# Editing a minibinder against a YbaK-like domain

A phenylalanine in a surface loop offers its flat aromatic ring at a site that also presents charged side chains and stretches of accessible backbone. The site belongs to the target, a YbaK/aminoacyl-tRNA synthetase-associated domain-containing protein, and the binder is a 70-residue helical miniprotein.

Target sequence: MIYKGVITVISSQERTYEVLKELGIEYELYEHEPIYTIEAAEELDRKMGLQICKNLFMSTRHSTEFYLILMPGEKRFNSGKVSKQLGVPRMTFAKDEYMKEYLGLLPGSVTPLGLIQDTNKVVNFIVDKDVMAMDRIAIHPCVNTATVIIKLSDLLEKILPYTGHTYRVVEIEQ

Starting binder: GNYFLNSYYYLDYGLSPRDFQEMFEQLRAAYEEYKRTGDEKAYRKALKKIADKFGNDVEALEYLAEKYLN

This is the structural model for those sequences.
Amino acid sequence: MIYKGVITVISSQERTYEVLKELGIEYELYEHEPIYTIEAAEELDRKMGLQICKNLFMSTRHSTEFYLILMPGEKRFNSGKVSKQLGVPRMTFAKDEYMKEYLGLLPGSVTPLGLIQDTNKVVNFIVDKDVMAMDRIAIHPCVNTATVIIKLSDLLEKILPYTGHTYRVVEIEQ
Amino acid sequence: GNYFLNSYYYLDYGLSPRDFQEMFEQLRAAYEEYKRTGDEKAYRKALKKIADKFGNDVEALEYLAEKYLN
């Protein structure tokens, strides 16, 4: 990795903002301290006017295929049911090393904006049907000390084509 | 303490904050018993019960325990 010789390497967060600006995407930005109580998380959601989405980084058990799943914050995930719907071997939460390697993300910061880093398109992007009904979504800009709100259409129609990803829709049962 | 509630970790596991806290408390209890006894078979059986309750799997819980409780 040549990055050791580059003093001015920008963060994944800064790269994210550059991409949003390059694509002409309007976004709201909320900067915040790390959230450590339920009350603080609920207060942030109230300030934003919507609940932050859940973002799960999953893989097959032998780490041969990878999935990033975007779902509403209030829904509970069941890996067995989603795996069956996708027609793939039962998925599990991917190891942190692959999260960092493919998406440039740390635990607590999982986001579809990490797909900007997935230049080899290793990660399959999955969207819950209930997210497809949303106008705007709240997601991390690759750090868990900020949240951005963007139009869902900007994610699907501008960001994904820019990164070279497509997506599949699933119906996550509670 | 509250490390797993900080930084939105519960979102990564698709659970509410309350469910994640409950799952992690049960995981901690199982892991500490395993450390005390060395009984891997009993440990994996306990992990299976937790996984079934919260919609996870044994491998994910093993990883979480090794990462944050070891």
């Amino acid at each position: 990795m040549i990055y050791k010789g580059v003093i001015t390497v920008i963060s994944s967060q800064e790269r994210t903002y550059e991409v949003l600006k390059e694509l002409g995407i309007e976004y709201e930005l909320y900067e915040h301290e790390p959230i450590y109580t339920i009350e603080a998380a609920e207060e942030l959601d109230r300030k934003m006017g919507l609940q932050i989405c859940k973002n799960l980084f999953m893989s097959t058990r032998h780490s041969t295929e990878f999935y990033l799943i975007l779902m509403p914050g209030e829904k509970r995930f069941n890996s067995g049911k989603v795996s069956k719907q996708l027609g793939v071997p039962r998925m599990t939460f991917a190891k942190d090393e692959y999260m960092k390697e493919y998406l440039g993300l740390l635990p607590g910061s999982v986001t579809p904006l990490g797909l900007i880093q997935d230049t080899n398109k290793v990660v399959n992007f999955i969207v819950d049907k209930d997210v497809m009904a949303m106008d705007r979504i709240a997601i991390h800009p690759c750090v868990n000390t900020a949240t951005v709100i963007i139009k869902l259409s900007d994610l699907l129609e501008k960001i994904l084509p820019y990164t070279g990803h497509t997506y599949r829709v699933v119906e996550i049962e509670q | 303490g509250n490390y797993f509630l900080n930084s939105y970790y519960y979102l990564d596991y698709g659970l509410s904050p309350r469910d994640f806290q409950e799952m992690f408390e049960q995981l901690r209890a199982a892991y500490e018993e395993y450390k005390r006894t060395g009984d891997e078979k009993a440990y994996r059986k306990a992990l299976k019960k937790i996984a079934d309750k919260f919609g996870n799997d044994v491998e994910a819980l093993e990883y979480l325990a090794e990462k944050y409780l070891n």

All interfaces here are generated by a model, and their effects on binding are predicted, not measured. Each trial edits the template, meaning the best design so far, and is compared with it.

## Trial 1: Y8G

Problem: Binder Tyr8 lies in the loop between the first two helices. What happens when it becomes glycine?

Solution: Y8G is predicted to impair binding. The tyrosine rests against target His32, Ile35, Ile52 and His140, and without it the binder cannot be placed reliably. The ring may help hold this particular sequence in position. The template is unchanged.

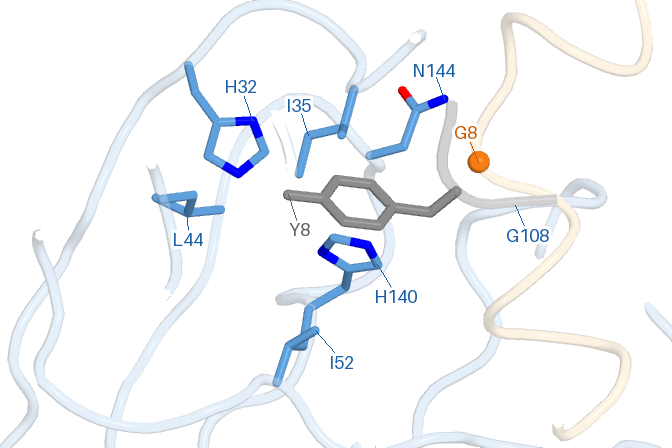
Y8G, with the old side chain in gray, the new residue in orange and target residues, including His32, Ile35, Ile52 and His140, in blue. Dashes in these pictures mark polar contacts in a single prediction; a bond that most other predictions lack is treated as absent in the text.

## Trial 2: Y63P

Problem: How does the binder fare with proline replacing Tyr63 in helix 5?

Solution: Y63P underperforms in silico. The tyrosine leans on target Asp96 and hydrogen-bonds to its side chain and backbone, whereas the variant has no dependable pose. Proline cannot make those bonds and probably also distorts the helix. Tyr63 stays.

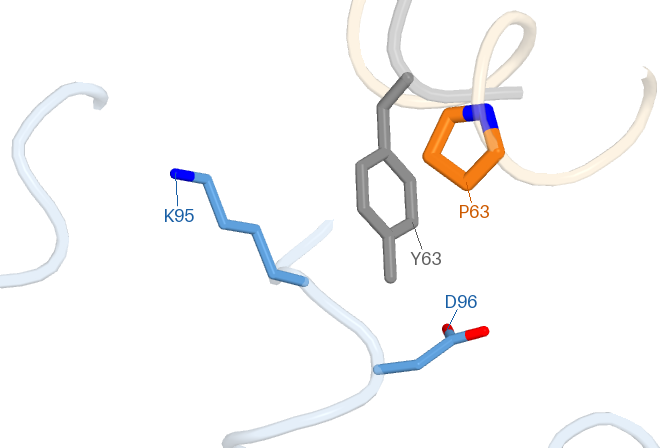
Y63P beside target Lys95 and Asp96.

## Trial 3: L5F/Y63I

Problem: Binder Leu5 in helix 1 becomes phenylalanine, and Tyr63 becomes isoleucine. What is the effect?

Solution: L5F/Y63I is expected to hurt. In the template, Leu5 touches target Tyr36 and Tyr63 bonds to target Asp96. The variant's placement is too uncertain to describe new contacts. Isoleucine's lack of a hydroxyl is a plausible cause, but the two edits cannot be separated. Neither is kept.

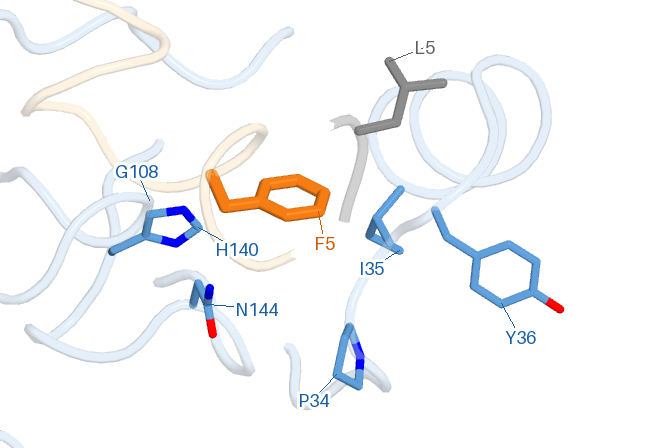
L5F, with the variant laid onto the earlier design's pose, near target Pro34, Ile35 and Tyr36.

## Trial 4: F4M/A60S

Problem: What follows from methionine at binder position 4 in helix 1, together with serine at position 60 in helix 5?

Solution: F4M/A60S is predicted to improve binding. Phe4 has no consistent partner, but Met4 lies against target Tyr36 and Thr37 and forms a backbone-to-backbone hydrogen bond with that tyrosine. Ser60 retains alanine's contact with target Phe93, and adds hydrogen bonds to that residue's backbone and to target Thr92. Elsewhere, binder Ser7 meets target Pro34, and binder Gly55 bonds to target Ser79.

A flexible side chain may let helix 1 settle closer, while a small hydroxyl suits the polar groups beside the target's ring. Either edit could be responsible, and both enter the template.

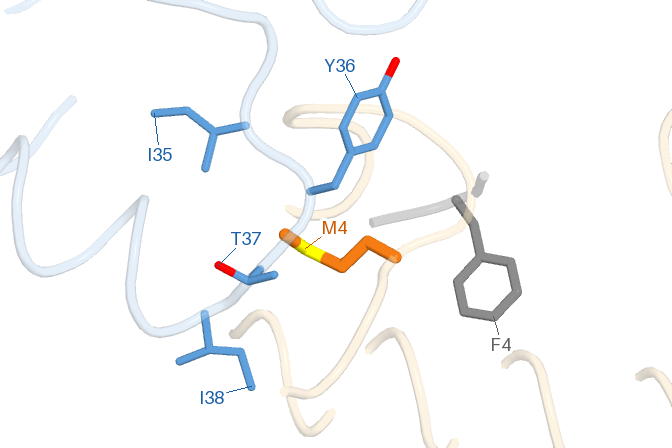
F4M alongside target Ile35, Tyr36, Thr37 and Ile38.

## Trial 5: Y8G

Problem: With F4M/A60S in place, what does glycine at binder position 8 do?

Solution: Y8G outperforms the template by a wide margin in silico. Tyr8 contacts target His32, Ile35, Ile52, Gly108 and His140, of which glycine only grazes Ile35 and Gly108. Binder Asp12 gains contact with target Gly108, while binder Ser60 loses its hydrogen bonds.

These contacts do not explain so large a gain. Perhaps a smaller, more flexible loop lets its neighbours seat better once the earlier edits steady the binder. The contrast with trial 1 shows that an edit's effect depends on the surrounding sequence. Y8G is carried forward.

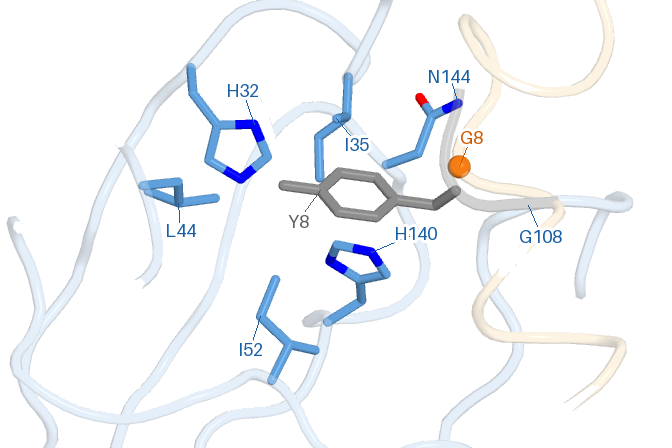
Y8G amid target His32, Ile35, Ile52, Gly108 and His140.

## Trial 6: Y63W

Problem: What is the effect of a larger aromatic residue, tryptophan, at binder position 63?

Solution: Y63W is expected to hurt badly. Both rings lie against target Lys95 and Asp96, but only tyrosine hydrogen-bonds to the aspartate's backbone. This suggests that the hydroxyl matters, which also fits the proline and isoleucine variants. The template keeps tyrosine.

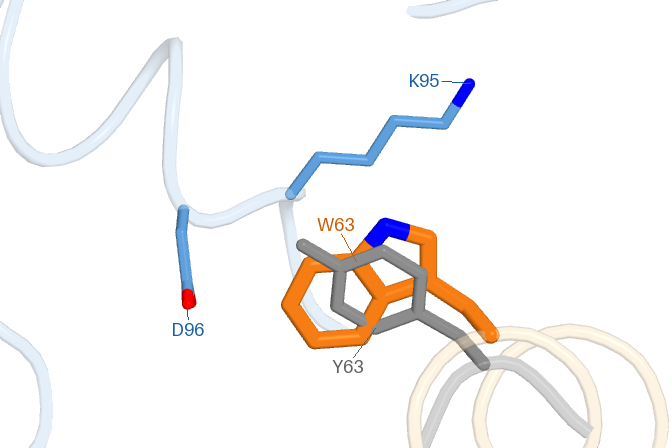
Y63W next to target Lys95 and Asp96.

## Trial 7: F54L

Problem: Binder Phe54 in helix 4 becomes leucine. How does the design respond?

Solution: F54L is predicted to impair binding sharply. Either residue only brushes target Arg76 and Phe77, so direct contacts explain little. Binder Leu15 loses its contact with target Arg76, although binder Ser60 regains its hydrogen bonds. The phenylalanine may support the binder's own fold beneath the interface, and it is retained.

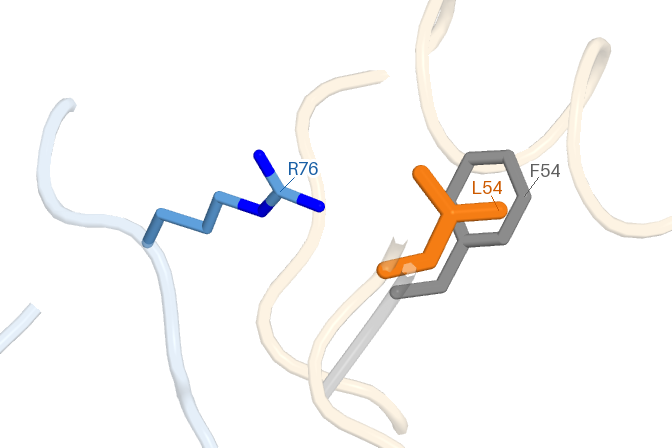
F54L near target Arg76.

## Trial 8: G14A

Problem: What does adding a methyl group do at binder Gly14, in the loop after helix 2?

Solution: G14A underperforms severely in silico. The glycine makes a main-chain hydrogen bond with the backbone of target Phe77, and the alanine variant finds no convincing placement. The close approach may leave no room for a methyl, or the turn may need backbone angles that favor glycine. The edit is dropped.

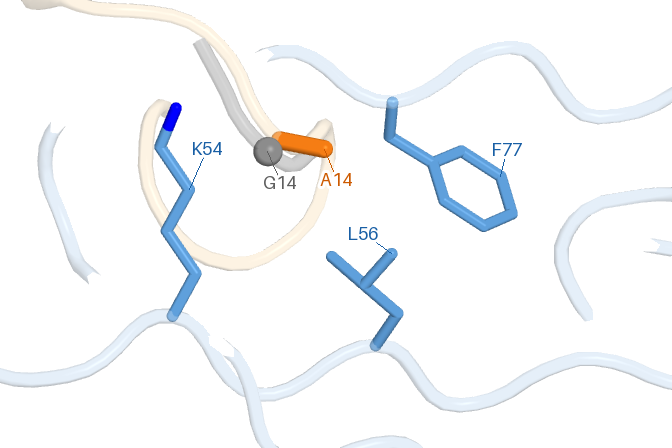
G14A with target Lys54, Leu56 and Phe77.

## Trial 9: L5Q/L11D

Problem: Two binder leucines turn polar, to glutamine at position 5 and aspartate at position 11 in helix 2. What results?

Solution: L5Q/L11D is expected to hurt considerably. Leu11 nestles against target Ile52 and Lys54, whereas aspartate only skims target Lys54 and Asn55. Position 5 goes from no stable contact in this template to a faint one with target Tyr36. Among other shifts, binder Asp12 loses its packing against target Gly108. Lost hydrophobic contact at position 11 is a likely cause, though not isolated here. Both leucines remain.

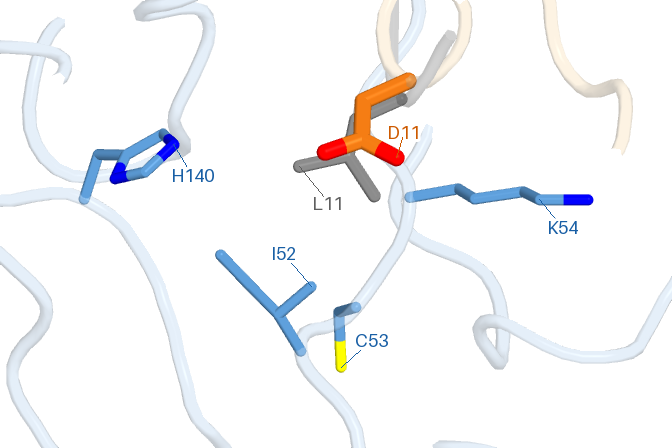
L11D beside target Ile52, Cys53, Lys54 and His140.

## Trial 10: D12M/E59S

Problem: What happens when binder Asp12 in helix 2 becomes methionine and Glu59 in helix 5 becomes serine?

Solution: D12M/E59S is predicted to impair binding greatly. Asp12 hydrogen-bonds to the backbone of target Gly108 and touches target Val110, while methionine lies against target Met99 and Pro107 instead. Ser59 gives up glutamate's salt bridge to target Arg61 and scarcely reaches target Thr92. The pose shifts, and despite some new contacts, binder Gly14 loses its bond to target Phe77. Either acid may help fix the binder's position. The template stands.

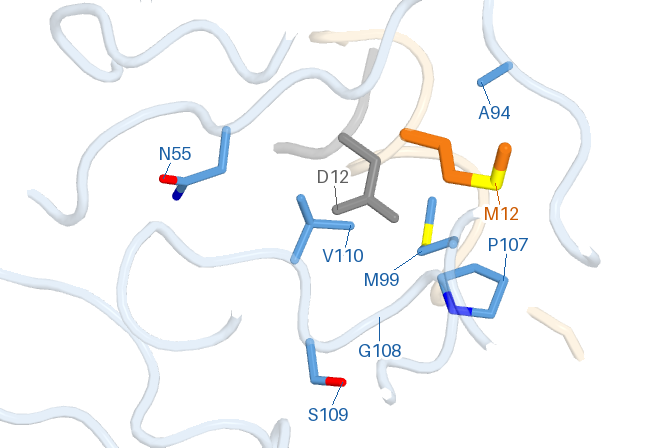
D12M among target Met99, Pro107, Gly108 and Val110.

## Trial 11: L5R/Y10D

Problem: How does the binder fare with arginine at position 5 and aspartate replacing Tyr10 in helix 2?

Solution: In silico, L5R/Y10D falls far below the template. Arg5 gains contact with target Tyr36, but Asp10 loses the tyrosine's contact with target Ala41 and hardly meets target Gly108. Binder Tyr9 and Leu11 also part from target Gly108 and Ile52, respectively. Trading a ring for a short acid may unsettle helix 2, although the arginine could contribute. Neither edit is adopted.

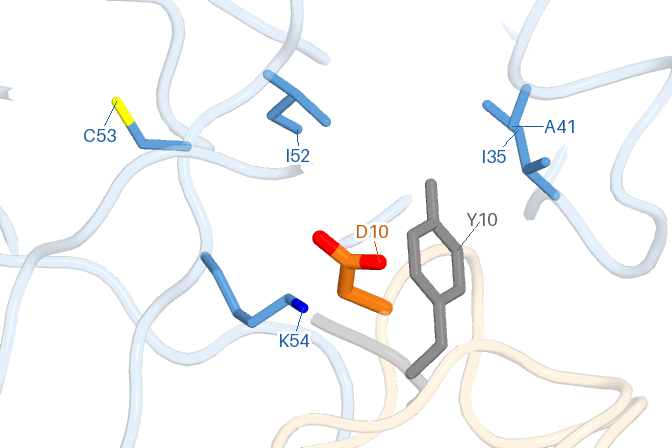
Y10D near target Ile35, Ala41 and Ile52.

## Trial 12: L15E/Y63I

Problem: Binder Leu15, in the loop after helix 2, becomes glutamate, and Tyr63 becomes isoleucine. What is predicted?

Solution: L15E/Y63I is expected to hurt a great deal. In the template, Leu15 lies along target Arg76, and Tyr63 engages target Lys95 and Asp96. Glutamate could in principle pair with the arginine, but no trustworthy pose emerges to show it. Losing either the leucine's packing or the tyrosine's hydroxyl could be responsible. Both edits are discarded.

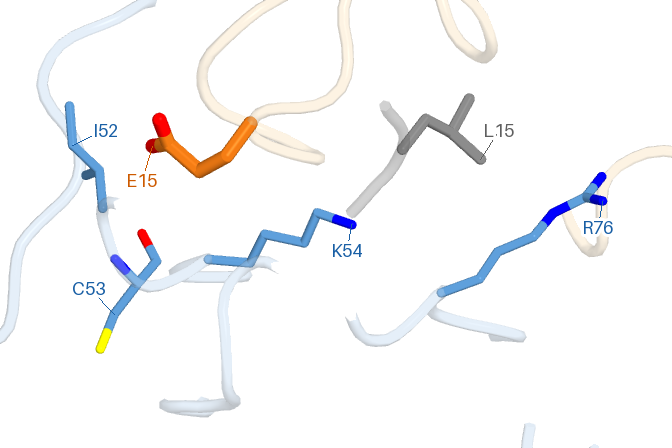
L15E, with the variant laid onto the earlier design's pose, near target Lys54 and Arg76.

## Trial 13: Y13L/D19E

Problem: What comes of leucine at binder position 13 in helix 2, with glutamate at position 19 in helix 3?

Solution: Y13L/D19E underperforms heavily in silico. Leucine still touches target Phe93, as the tyrosine does, and Glu19 forms a salt bridge with target Arg76, which Asp19 hardly reaches. Those contacts do not account for the drop. The cost may be indirect, since binder Leu15 and Asn56 lose contact with target Arg76 and Phe93, respectively. The template is unchanged.

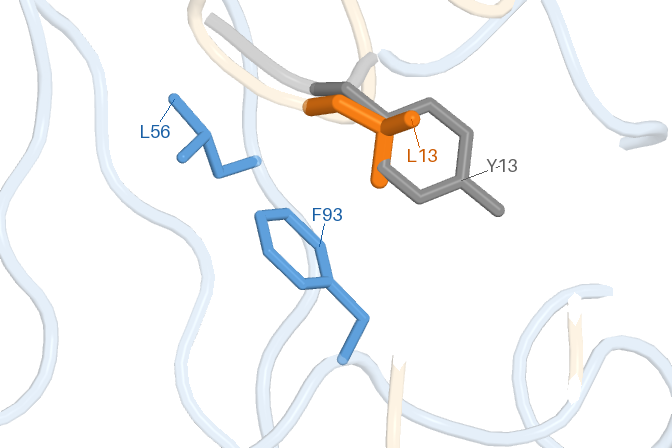
Y13L beside target Leu56 and Phe93.

## Trial 14: Y9F/D12E

Problem: In binder helix 2, Tyr9 becomes phenylalanine and Asp12 becomes glutamate. What is the effect?

Solution: Y9F/D12E is expected to help. Phe9 covers target Pro107 and Gly108 just as tyrosine does. Where Asp12 bonds to the backbone of target Gly108, Glu12 bonds along the backbone of target Gly108, Ser109 and Val110. Binder Ser7 also gains a backbone bond with target Ile35, and binder Pro17 meets target Ala41.

The extra methylene probably carries the carboxylate deeper among the loop's amide groups, though neither edit is tested alone. Both join the template.

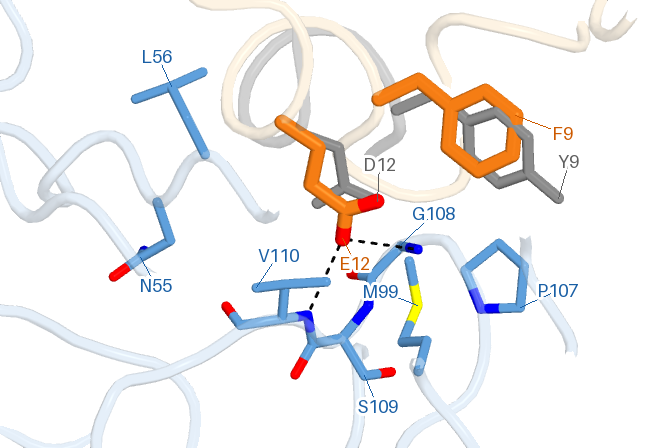
Y9F/D12E with target Pro107, Gly108, Ser109 and Val110.

## Trial 15: L15D/Q21V

Problem: How does the design respond to aspartate at binder position 15 and valine replacing Gln21 in helix 3?

Solution: L15D/Q21V is predicted to impair binding substantially. Asp15 replaces leucine's packing against target Arg76 with a salt bridge, and its backbone bonds to target Lys54. Val21 sits more firmly on target Ile38 than glutamine does. However, binder Pro17, Gly55 and Asn56 lose interactions with target Ala41, Ser79 and Phe93, respectively. The new charge pair may not repay those losses and the cost of stripping water from an acid. Neither edit is kept.

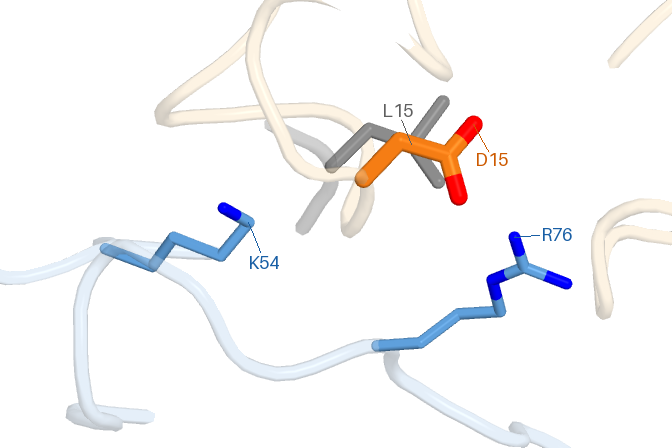
L15D near target Lys54 and Arg76.

## Trial 16: N2E/S7G

Problem: Binder Asn2, near the N-terminus, becomes glutamate, and Ser7 in helix 1 becomes glycine. What follows?

Solution: N2E/S7G leaves predicted binding about the same. Position 2 trades a glancing contact with target Tyr36 for one with target Thr37. Gly7 preserves the backbone bond to target Ile35, which needs no side chain, and adds one to target Asn144, while binder Asn6 slips off target Tyr36. The gains and losses may cancel. The template stays as it is.

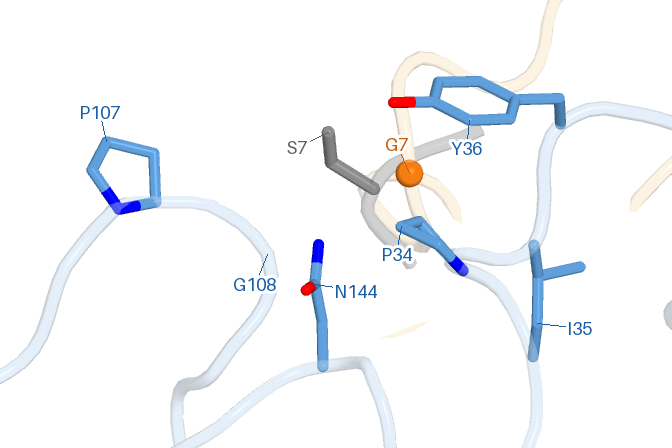
S7G among target Pro34, Ile35, Tyr36 and Asn144.

## Trial 17: Y10F/E12R

Problem: What happens with phenylalanine at binder position 10 and arginine at position 12?

Solution: Y10F/E12R is expected to hurt severely. Arg12 abandons glutamate's bonds to target Gly108, Ser109 and Val110. It reaches other target residues instead, pairing with Asp96, bonding to the Ala94 backbone and touching Met99 and Pro107. Phe10 loses tyrosine's contact with target Ala41, and binder Leu11 loses its backbone bond to target Asn55. Arginine, like methionine, presumably cannot replace a carboxylate as an acceptor for backbone amides, though Y10F may share the blame. Both edits are dropped.

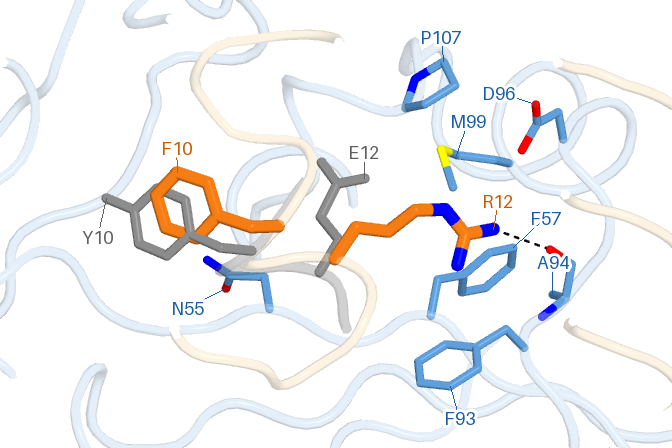
Y10F/E12R with target Ala94, Asp96, Met99 and Pro107.

## Trial 18: L11G

Problem: What does glycine do in place of binder Leu11?

Solution: L11G underperforms in silico. Leucine fits against target Ile52 and Lys54 and shares a backbone bond with target Asn55. Glycine makes only faint contact with target Lys54, Asn55 and Leu56. Together with the aspartate variant, this suggests that hydrophobic bulk holds this part of helix 2 in place. Leucine is retained.

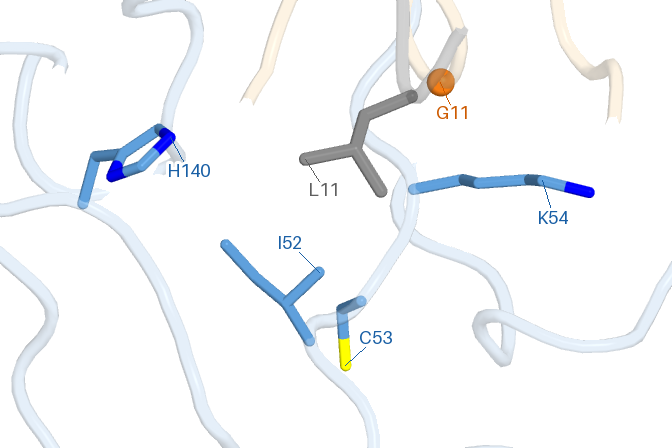
L11G beside target Ile52, Cys53, Lys54 and His140.

## The resulting design: F4M/Y8G/Y9F/D12E/A60S

The best design is the template established in trial 14. It far outperforms the starting binder in silico, and its interface is predicted with confidence.

Final binder: GNYMLNSGFYLEYGLSPRDFQEMFEQLRAAYEEYKRTGDEKAYRKALKKIADKFGNDVESLEYLAEKYLN

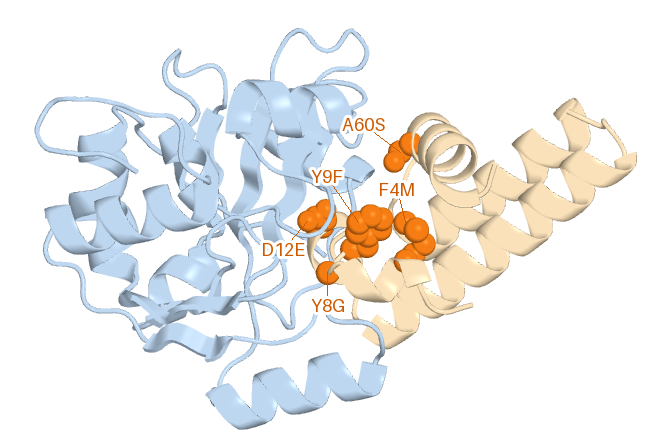
The whole final complex, with the target in pale blue, the binder in pale orange and the side chains that differ from the start as orange spheres.

## What this target wants from a binder

The predictions favor an interface centred on binder helix 2 and the loop after it. Position 12 suits an acid directed at the backbone of target Gly108 to Val110, with glutamate in the best design. Position 11 suits a hydrophobic side chain against target Ile52 and Lys54. Aromatic residues at 9, 10 and 13 cover target Pro107, Ala41 and Phe93, respectively. Glycine at 14 meets the backbone of target Phe77, and leucine at 15 lies along target Arg76.

Farther along the binder, the favored design keeps Phe54, an acid at 59 facing target Arg61, and Tyr63 bonding to target Asp96. Binder Met4 and Ser60 are favored as a pair, and glycine at 8 is favored with that pair present but not in the starting sequence.

The predictions argue against enlarging binder Gly14, stripping Leu11, shrinking Phe54 or replacing Tyr63. Paired edits also caution against losing the acid at 12 or placing one at 10, 11 or 15. A new salt bridge is not enough to justify a change: variants whose edited residues gain one to target Arg76 or Asp96 lose contacts elsewhere and are predicted to bind much less well.